Mutating a nanobody against a bacterial CopG-domain protein

The target was a bacterial protein containing a CopG ribbon-helix-helix domain, and the sequence used may cover just one domain of it. The site was a largely helical surface, mixing glutamates with hydrophobic side chains, plus the loop at the C-terminus. The binder was a 115-residue nanobody.

Target sequence: MSTLSVPLTRNLEDIVNSFVKKGYASNKAEVMRKALVFLAEEEAVQEVLRAEKELLEGKILRGDIRKIMSKMP

Starting nanobody: EVQLVESGGGLVQTGDSLRLSCAASGSDISDYMNAWFRQAPGKQRELVARVRALGLIDYADFAKVRFTISRDTAKQTVYLQMSSLRPEDTAVYYCAVAEVLSLYWGQGTQVTVSS

Predicted starting complex, target first:
């Protein structure tokens, strides 16, 4: 288990507090953990979609994209 | 390592329903995002639906009304219920699981919808 210290802007602090008040998470740390999971999931999907788009638009594709596509059928 | 096997594809007629299944092994699917993608010939692979690790469900716009993603954690299986199928739904459908920043894929199951 590791800990990160993250300075928050006023707006970000208000957002975190609001999620706790609404019951989204039991505490501020859990808000941050849930946010990180959400970001990772979104990035995983978007990386595939970006690679597919570059493939189709470029008609290029031989060397560099092959590494990304090796994780897909 | 997660392994995924899709099944339930086939040839159906416009208006039919079909349920796809994705059997998972090697990890607990309830700990991760589970997703269905599809890819028609010559087109970009696209997200159909996903169940996030935290339980929220997202659908692509074309799927919101006609498709339902679900899972049975006792059977370690993810489902895609498709109804009111149309020829434009013809594609290979892929099951995926997100672990960390990587997607792991099944081999795909073909769905063909005839007029």
């Amino acid at each position: 288990m590791s800990t990160l210290s993250v300075p928050l802007t006023r707006n970000l602090e208000d957002i975190v507090n609001s999620f706790v008040k609404k019951g989204y998470a039991s505490n501020k740390a859990e808000v941050m953990r849930k946010a990180l999971v959400f970001l990772a999931e979104e990035e995983a999907v978007q990386e595939v979609l970006r690679a597919e788009k570059e493939l189709l638009e470029g008609k290029i594709l031989r060397g560099d994209i092959r590494k990304i596509m090796s994780k897909m059928p | 390592e997660v392994q995924l096997v899709e099944s339930g594809g086939g040839l159906v007629q416009t208006g039919d329903s079909l349920r796809l299944s994705c059997a998972a092994s090697g990890s607990d699917i309830s700990d991760y995002m589970n997703a269905w993608f599809r890819q028609a010939p010559g087109k970009q692979r696209e997200l159909v639906a996903r169940v996030r690790a935290l339980g929220l469900i997202d659908y692509a716009d074309f799927a919101k009304v006609r498709f339902t993603i679900s899972r049975d954690t006792a059977k370690q299986t993810v489902y895609l219920q498709m109804s009111s199928l149309r020829p434009e739904d013809t594609a290979v459908y892929y099951c995926a699981v997100a672990e960390v920043l990587s997607l792991y894929w099944g081999q795909g199951t073909q769905v063909t919808v005839s007029s």

All the structures and binding changes here came from a computational model, and none was observed experimentally. Numbering runs sequentially along each chain, without an antibody scheme.

At the start, the binder's CDR2 met target Lys34, Phe38, Glu41 and Glu42, while CDR3 lay against target Ala40 and Ala44. The framework reached further along, from target Val45 to Pro73. Each mutant was built on the best design so far, called the reference, and compared with it.

1. R52H, V100I and L103I together seemed to hurt predicted binding. Binder Arg52, in CDR2, had packed against target Phe38 and formed salt bridges with Glu41 and Glu42. Histidine is shorter and mostly neutral, so it probably could not bridge both acids. The mutant had no reliable modelled pose, leaving the effects of the two CDR3 isoleucines unclear.

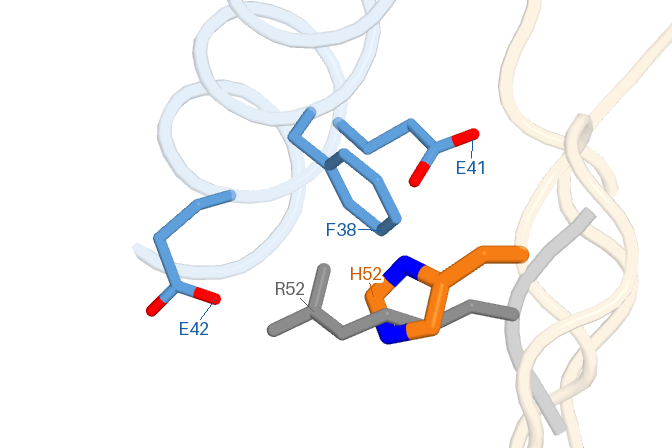
R52H beside target Phe38, Glu41 and Glu42, with the old side chain in gray, the new one in orange and target residues in blue. Dashes in these pictures mark polar contacts in a single prediction; the description keeps to bonds found in a majority of the models.

2. L54Y, V100G and S102H strengthened predicted binding. Binder Leu54 had touched only target Lys34, whereas the larger tyrosine also covered Val37, a plausible source of the gain. In CDR3, Gly100 grazed target Ala40 as valine had, His102 made no steady contact, and Leu101 picked up target Glu43. All three mutations went into the new reference.

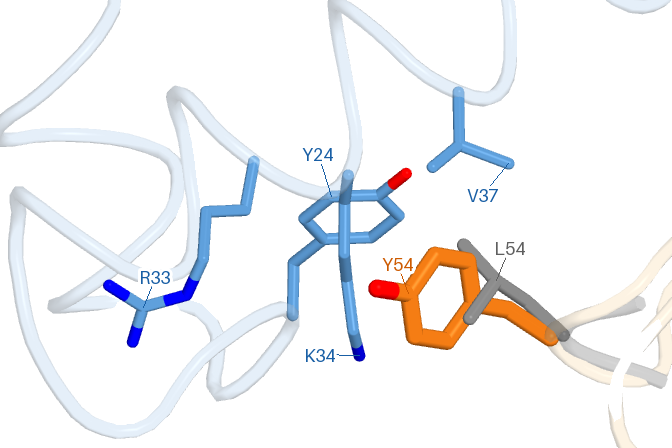
L54Y with target Tyr24, Arg33, Lys34 and Val37.

3. For the binder carrying A53I, Y54G and L103Y, association was predicted to be strongly disfavored. No dependable pose emerged. Glycine removed the binder ring that had covered target Lys34 and Val37, while tyrosine may have been too bulky for the spot against target Ala44. Isoleucine also added branching where the binder's backbone hydrogen-bonded to target Glu41.

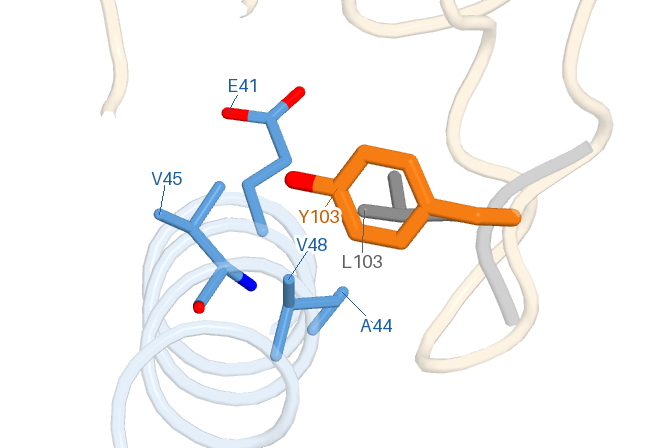
L103Y laid onto the reference pose, near target Glu41, Ala44, Val45 and Val48.

4. Introducing M33L and L56D raised predicted binding. In CDR1, Leu33 kept methionine's packing against target Glu41 but not Val45, and neither residue at binder position 56 made steady contact. Elsewhere, binder Leu101 lost target Glu43, but framework Gln44 gained target Leu56, and framework Arg45 gained target Met72 and a hydrogen bond to the Pro73 backbone. The benefit may therefore have been indirect. Both mutations were carried forward.

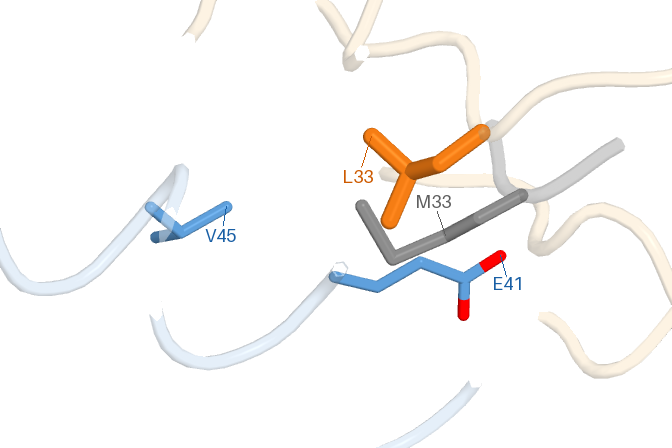
M33L next to target Glu41 and Val45.

5. With R50D, R52I and L101E engineered in, the binder became a far looser partner in the prediction. Both binder arginines had formed salt bridges with target Glu42, and Arg52 with Glu41 too. The mutant lost those positive charges and brought two acids toward an already acidic helix. Repulsion was a likely cause, though the model could not place the binder convincingly.

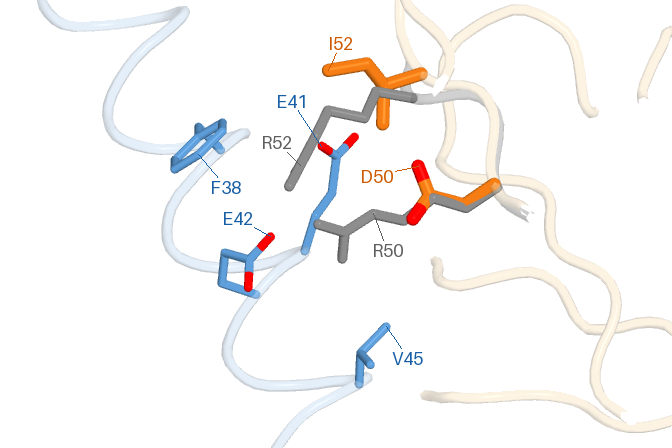
R52I and R50D overlaid on the reference pose, with target Phe38, Glu41, Glu42 and Val45.

6. The model suggested that R50L, A53K and H102E left affinity about where it was. Binder Leu50 gave up the salt bridge to target Glu42, and Glu102 lost the hydrogen bond that His102 made to target Glu47 in the current reference. Meanwhile, binder Lys53 kept its backbone hydrogen bond to target Glu41 and added packing on Val37. Gains and losses may have cancelled, and the reference stayed.

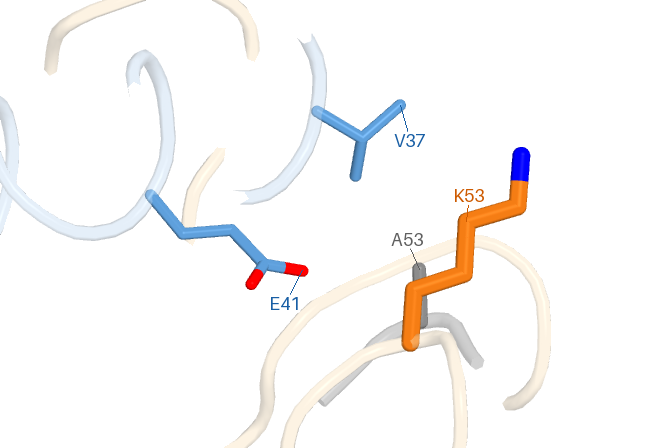
A53K alongside target Val37 and Glu41.

7. Y54E, L101Y and L103K appeared to hurt predicted binding badly. Two salt bridges formed, from binder Glu54 to target Lys34 and from binder Lys103 to target Glu47. However, those positions lost target Val37 and Val45 respectively, and binder Tyr101 moved from target Ala40 to Glu43. Framework packing on the target's C-terminus also thinned. The new charge pairs apparently did not repay the lost hydrophobic contact.

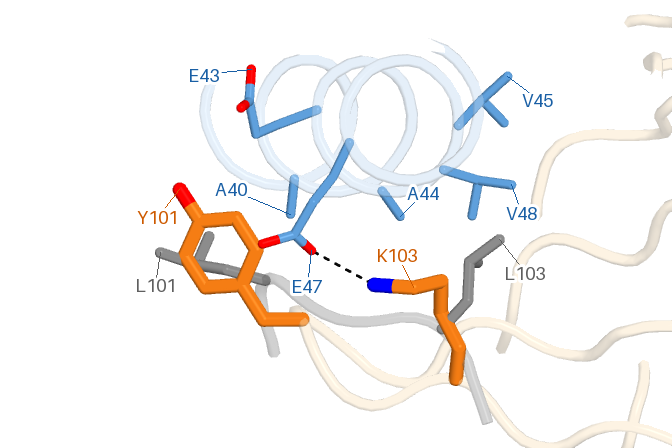
L103K and L101Y among target Ala40, Glu43, Ala44, Val45, Glu47 and Val48.

8. Y54E, H102A and L103Y greatly weakened predicted binding, and the pose was too uncertain to read. Binder Leu103 had nestled against target Ala44, Val45 and Val48, where a rigid ring might fit poorly. The mutant also gave up the tyrosine over target Val37 and the histidine that bonded to target Glu47.

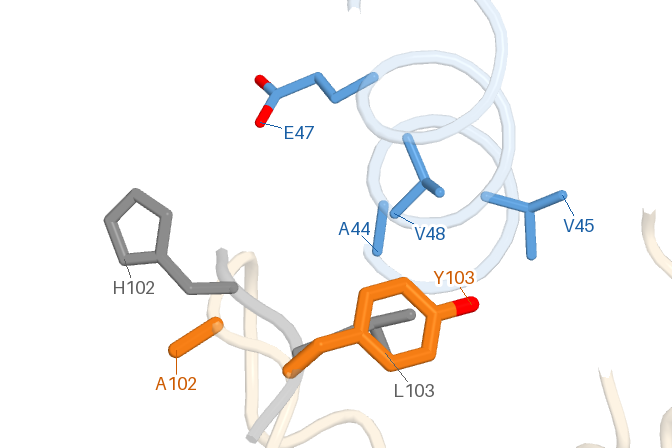
L103Y and H102A with target Ala44, Val45, Glu47 and Val48.

9. For the mutant with L33N, G100Y and L101F, modelled association was heavily disfavored. Binder Gly100 and Leu101 had both sat by target Ala40, so two aromatic rings may have crowded the helix. Asparagine also put a polar group where binder Leu33 had packed on target Glu41. Without a trustworthy pose, these remained guesses.

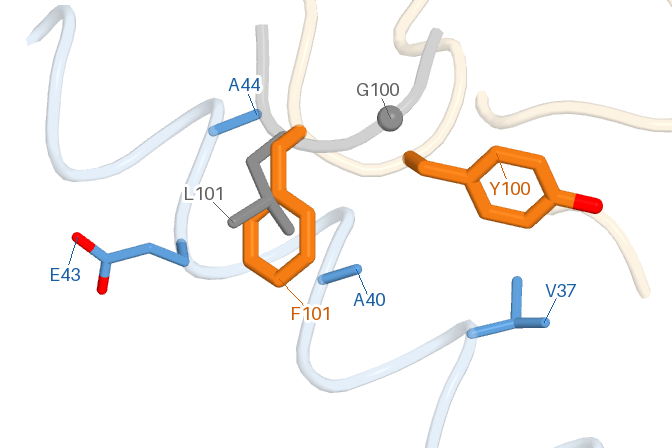
L101F and G100Y near target Val37, Ala40, Glu43 and Ala44.

10. Introducing R52F, G100S and H102K sharply lowered predicted binding. Binder Phe52 still packed on target Phe38 and Glu41 but could form neither salt bridge, suggesting that packing alone could not stand in for arginine. Binder Lys102 lost target Glu47 despite its complementary charge, and Ser100 made no steady contact. Several framework contacts with target Met72 and Pro73 also disappeared.

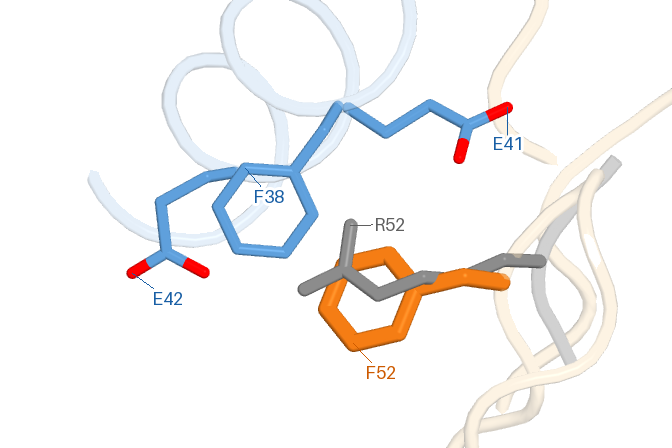
R52F facing target Phe38, Glu41 and Glu42.

11. L33Y, A98L and L103M made the binder a looser predicted partner. Binder Tyr33 added target Val45, and Leu98, in CDR3, packed on target Glu41 and Ala44. Against that, binder Met103 lost target Val48, while framework Arg45 and Tyr94 lost contacts with the target's C-terminus. Extra bulk at the center may have displaced the far end of the interface.

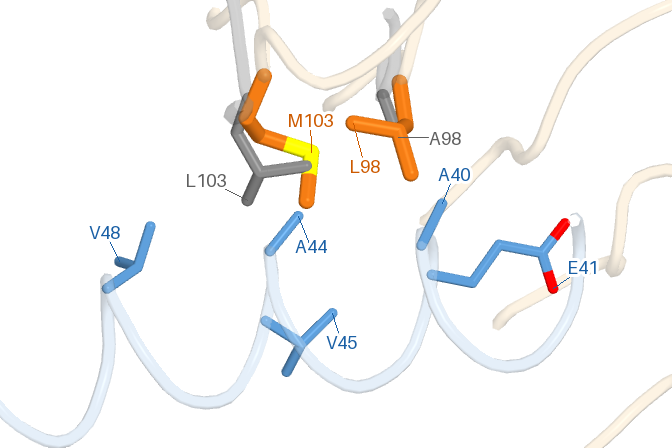
L103M and A98L beside target Ala40, Glu41, Ala44, Val45 and Val48.

12. The model put affinity much lower after A53V, Y54W and L103Y, and offered no credible pose. As in mutant 3, a beta-branched residue at binder position 53 came with a tyrosine at 103, so their effects could not be separated. Crowding against target Ala44, Val45 and Val48 was again possible, as was a poor fit for tryptophan by target Lys34.

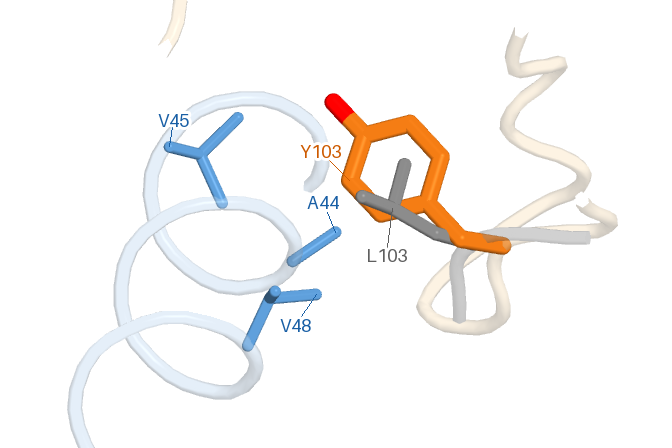
L103Y with target Ala44, Val45 and Val48.

13. D28T, A53R and Y104L seemed to help predicted binding. Binder positions 28 and 104 had no steady target contact before or after. Like the earlier lysine, binder Arg53 packed on target Val37 and kept the backbone hydrogen bond to Glu41. Binder Arg52 gained a hydrogen bond to the target's Phe38 backbone, although Gln44 lost target Leu56. Added packing and a more positive binder plausibly both contributed. This mutant became the reference.

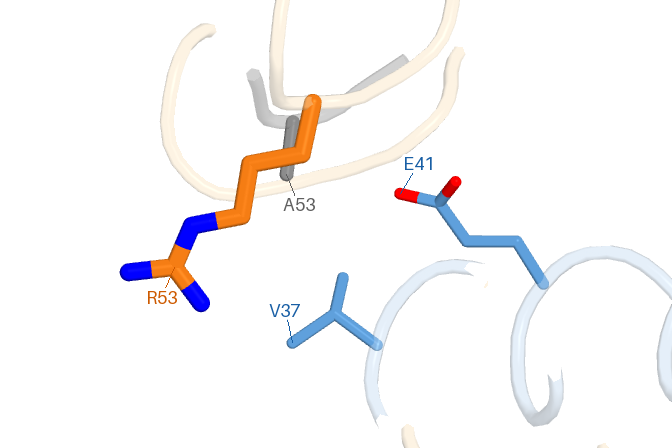
A53R by target Val37 and Glu41.

14. L33R and Y54M weakened predicted binding severely. Arginine might have looked a good match for target Glu41, but binder Leu33 had been packing against that residue, and a long charged chain may not have fitted. Methionine removed the ring over target Lys34 and Val37. The model settled on no clear pose to check either idea.

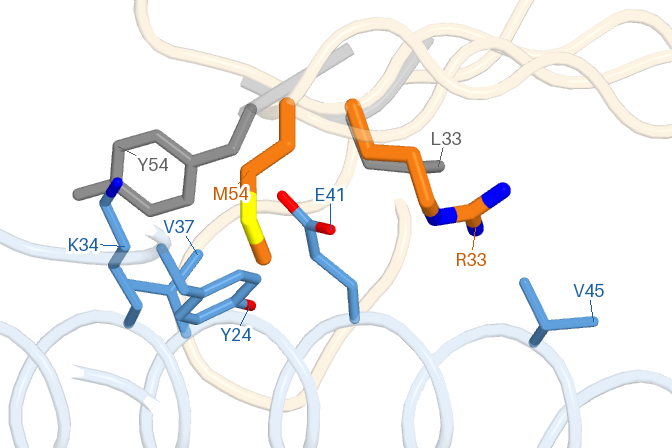
Y54M and L33R with target Tyr24, Lys34, Val37, Glu41 and Val45.

15. With L33V and Y54F, predicted association fell far below the reference. The local contacts did not explain this: binder Val33 still packed on target Glu41, and Phe54 on target Lys34 and Val37. Further away, the framework lost contacts with target Met72 and Pro73 while gaining others at Val45, Glu52 and Leu56, perhaps reflecting a shifted pose.

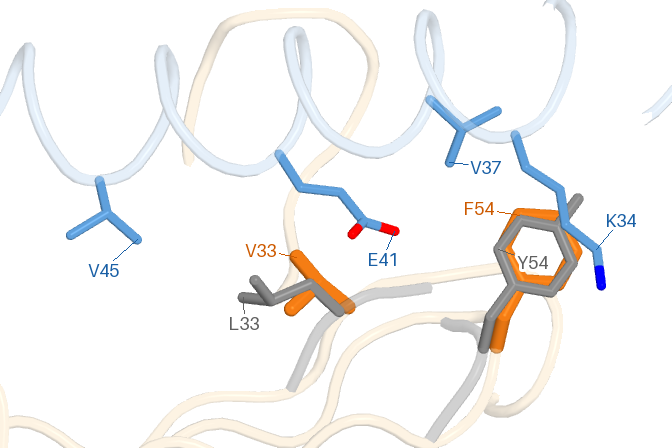
Y54F and L33V near target Lys34, Val37, Glu41 and Val45.

16. Introducing R50I, G100I and H102F cut predicted binding steeply and left the pose unresolved. The binder lost the side chains that had paired with target Glu42 and Glu47. Mutant 6 had tolerated losing both, though with Lys53 possibly compensating. Here, added bulk at binder positions 100 and 102 may also have mattered.

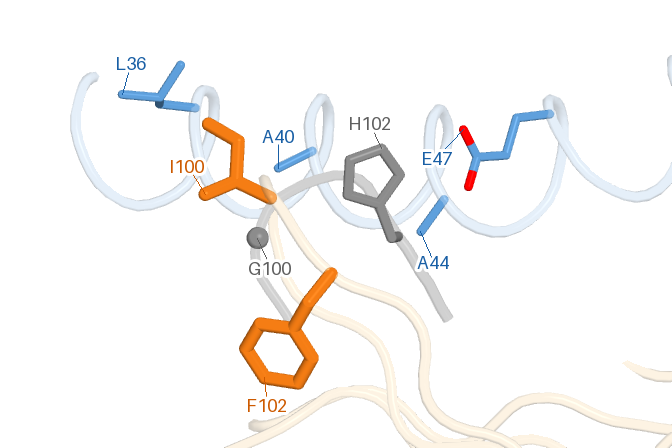
H102F and G100I placed on the reference pose, with target Leu36, Ala40, Ala44 and Glu47.

17. Y54W and L101W produced a much looser partner in the model. Binder Trp54 retained target Lys34 and Val37, and Trp101 added target Glu43 to Ala40. Yet binder Arg52 lost its hydrogen bond to the target's Phe38 backbone, and His102 its packing on target Glu47. The large rings may have unsettled their neighbors, though that only partly explained so large a drop.

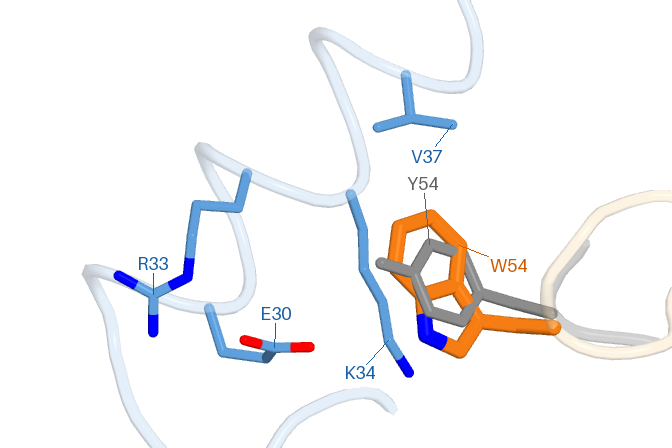
Y54W beside target Glu30, Arg33, Lys34 and Val37.

18. The model suggested that R52T, Y54T and G100L left affinity far lower. Threonine was probably too short to replace either binder Arg52, which reached target Phe38, Glu41 and Glu42, or Tyr54, which spanned target Lys34 and Val37. Leucine added bulk near target Ala40. No convincing complex was obtained.

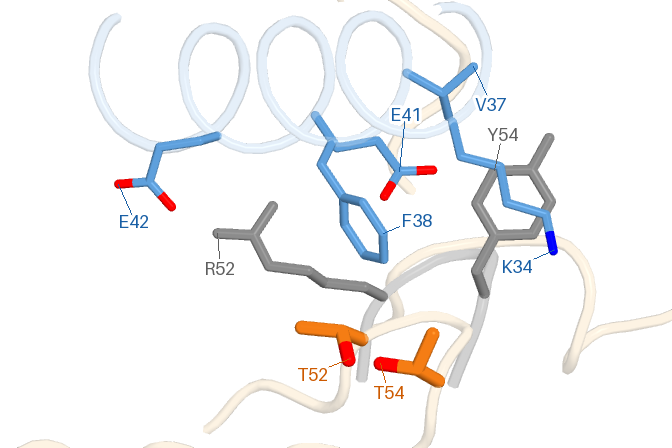
R52T and Y54T with target Lys34, Val37, Phe38, Glu41 and Glu42.

19. Y32N, R52Y and Y54E seemed to hurt predicted binding. Binder position 32, in CDR1, only brushed target Glu41 either way. Binder Tyr52 kept target Phe38 and hydrogen-bonded to Glu42, but both salt bridges were gone. Binder Glu54 again paired with target Lys34 at the expense of Val37, and contacts with target Pro73 dwindled. The new polar contacts apparently fell short of replacing these.

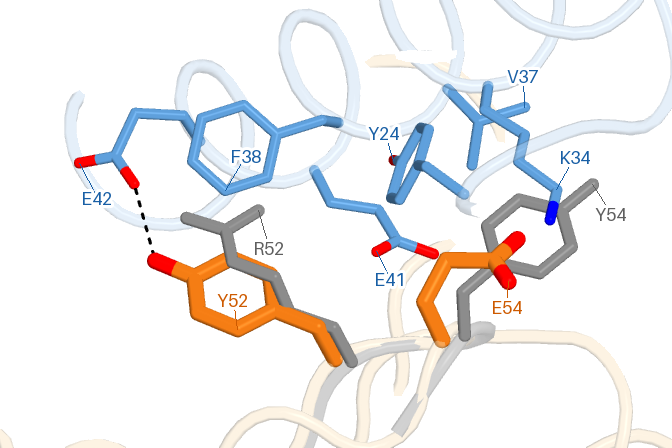
R52Y and Y54E among target Tyr24, Lys34, Val37, Phe38, Glu41 and Glu42.

The best design overall was mutant 13, carrying D28T, M33L, A53R, L54Y, L56D, V100G, S102H and Y104L. It was predicted to bind far better than the starting nanobody, with moderate confidence in the modelled interface.

Final nanobody: EVQLVESGGGLVQTGDSLRLSCAASGSTISDYLNAWFRQAPGKQRELVARVRRYGDIDYADFAKVRFTISRDTAKQTVYLQMSSLRPEDTAVYYCAVAEGLHLLWGQGTQVTVSS

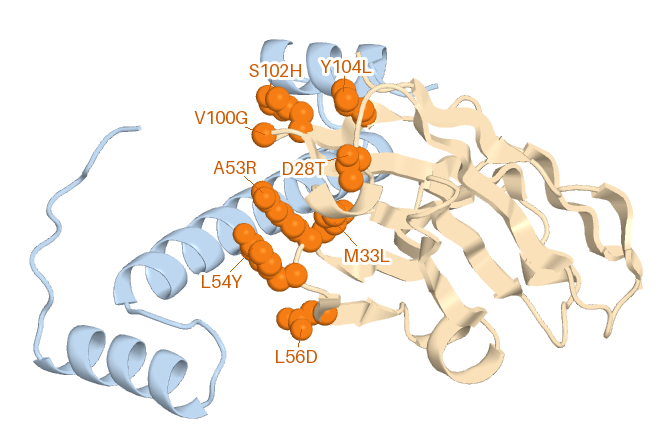
The final complex, with the target in pale blue, the binder in pale orange and side chains that differ from the start as orange spheres.

So what did this target want? Mutations always came in groups, so each preference is an inference. In CDR2, the predictions favored positive charge facing target Glu41 and Glu42, above all binder Arg52, since every mutant replacing it fared worse. Binder Arg50 supplied another salt bridge but looked more negotiable. Position 53 suited a long basic side chain that could lie on target Val37, and 54 suited tyrosine across target Lys34 and Val37.

Along the helix, the predictions favored moderately sized hydrophobic residues: binder Leu33 against target Glu41, Leu101 against Ala40, and Leu103 against Ala44, Val45 and Val48. They also favored glycine at binder position 100 and histidine at 102, which hydrogen-bonded to target Glu47. Framework Gln44, Arg45, Tyr94 and Trp105 held the far end, around target Val48, Glu52, Met72 and Pro73.

The changes to avoid, going by the model, were large rings at binder positions 100, 101 and 103, beta-branching at 53, and salt bridges bought at the cost of packing on the target's valines. Several weaker mutants also lost contacts with the target's C-terminus, so that end deserved checking even when the mutations lay elsewhere.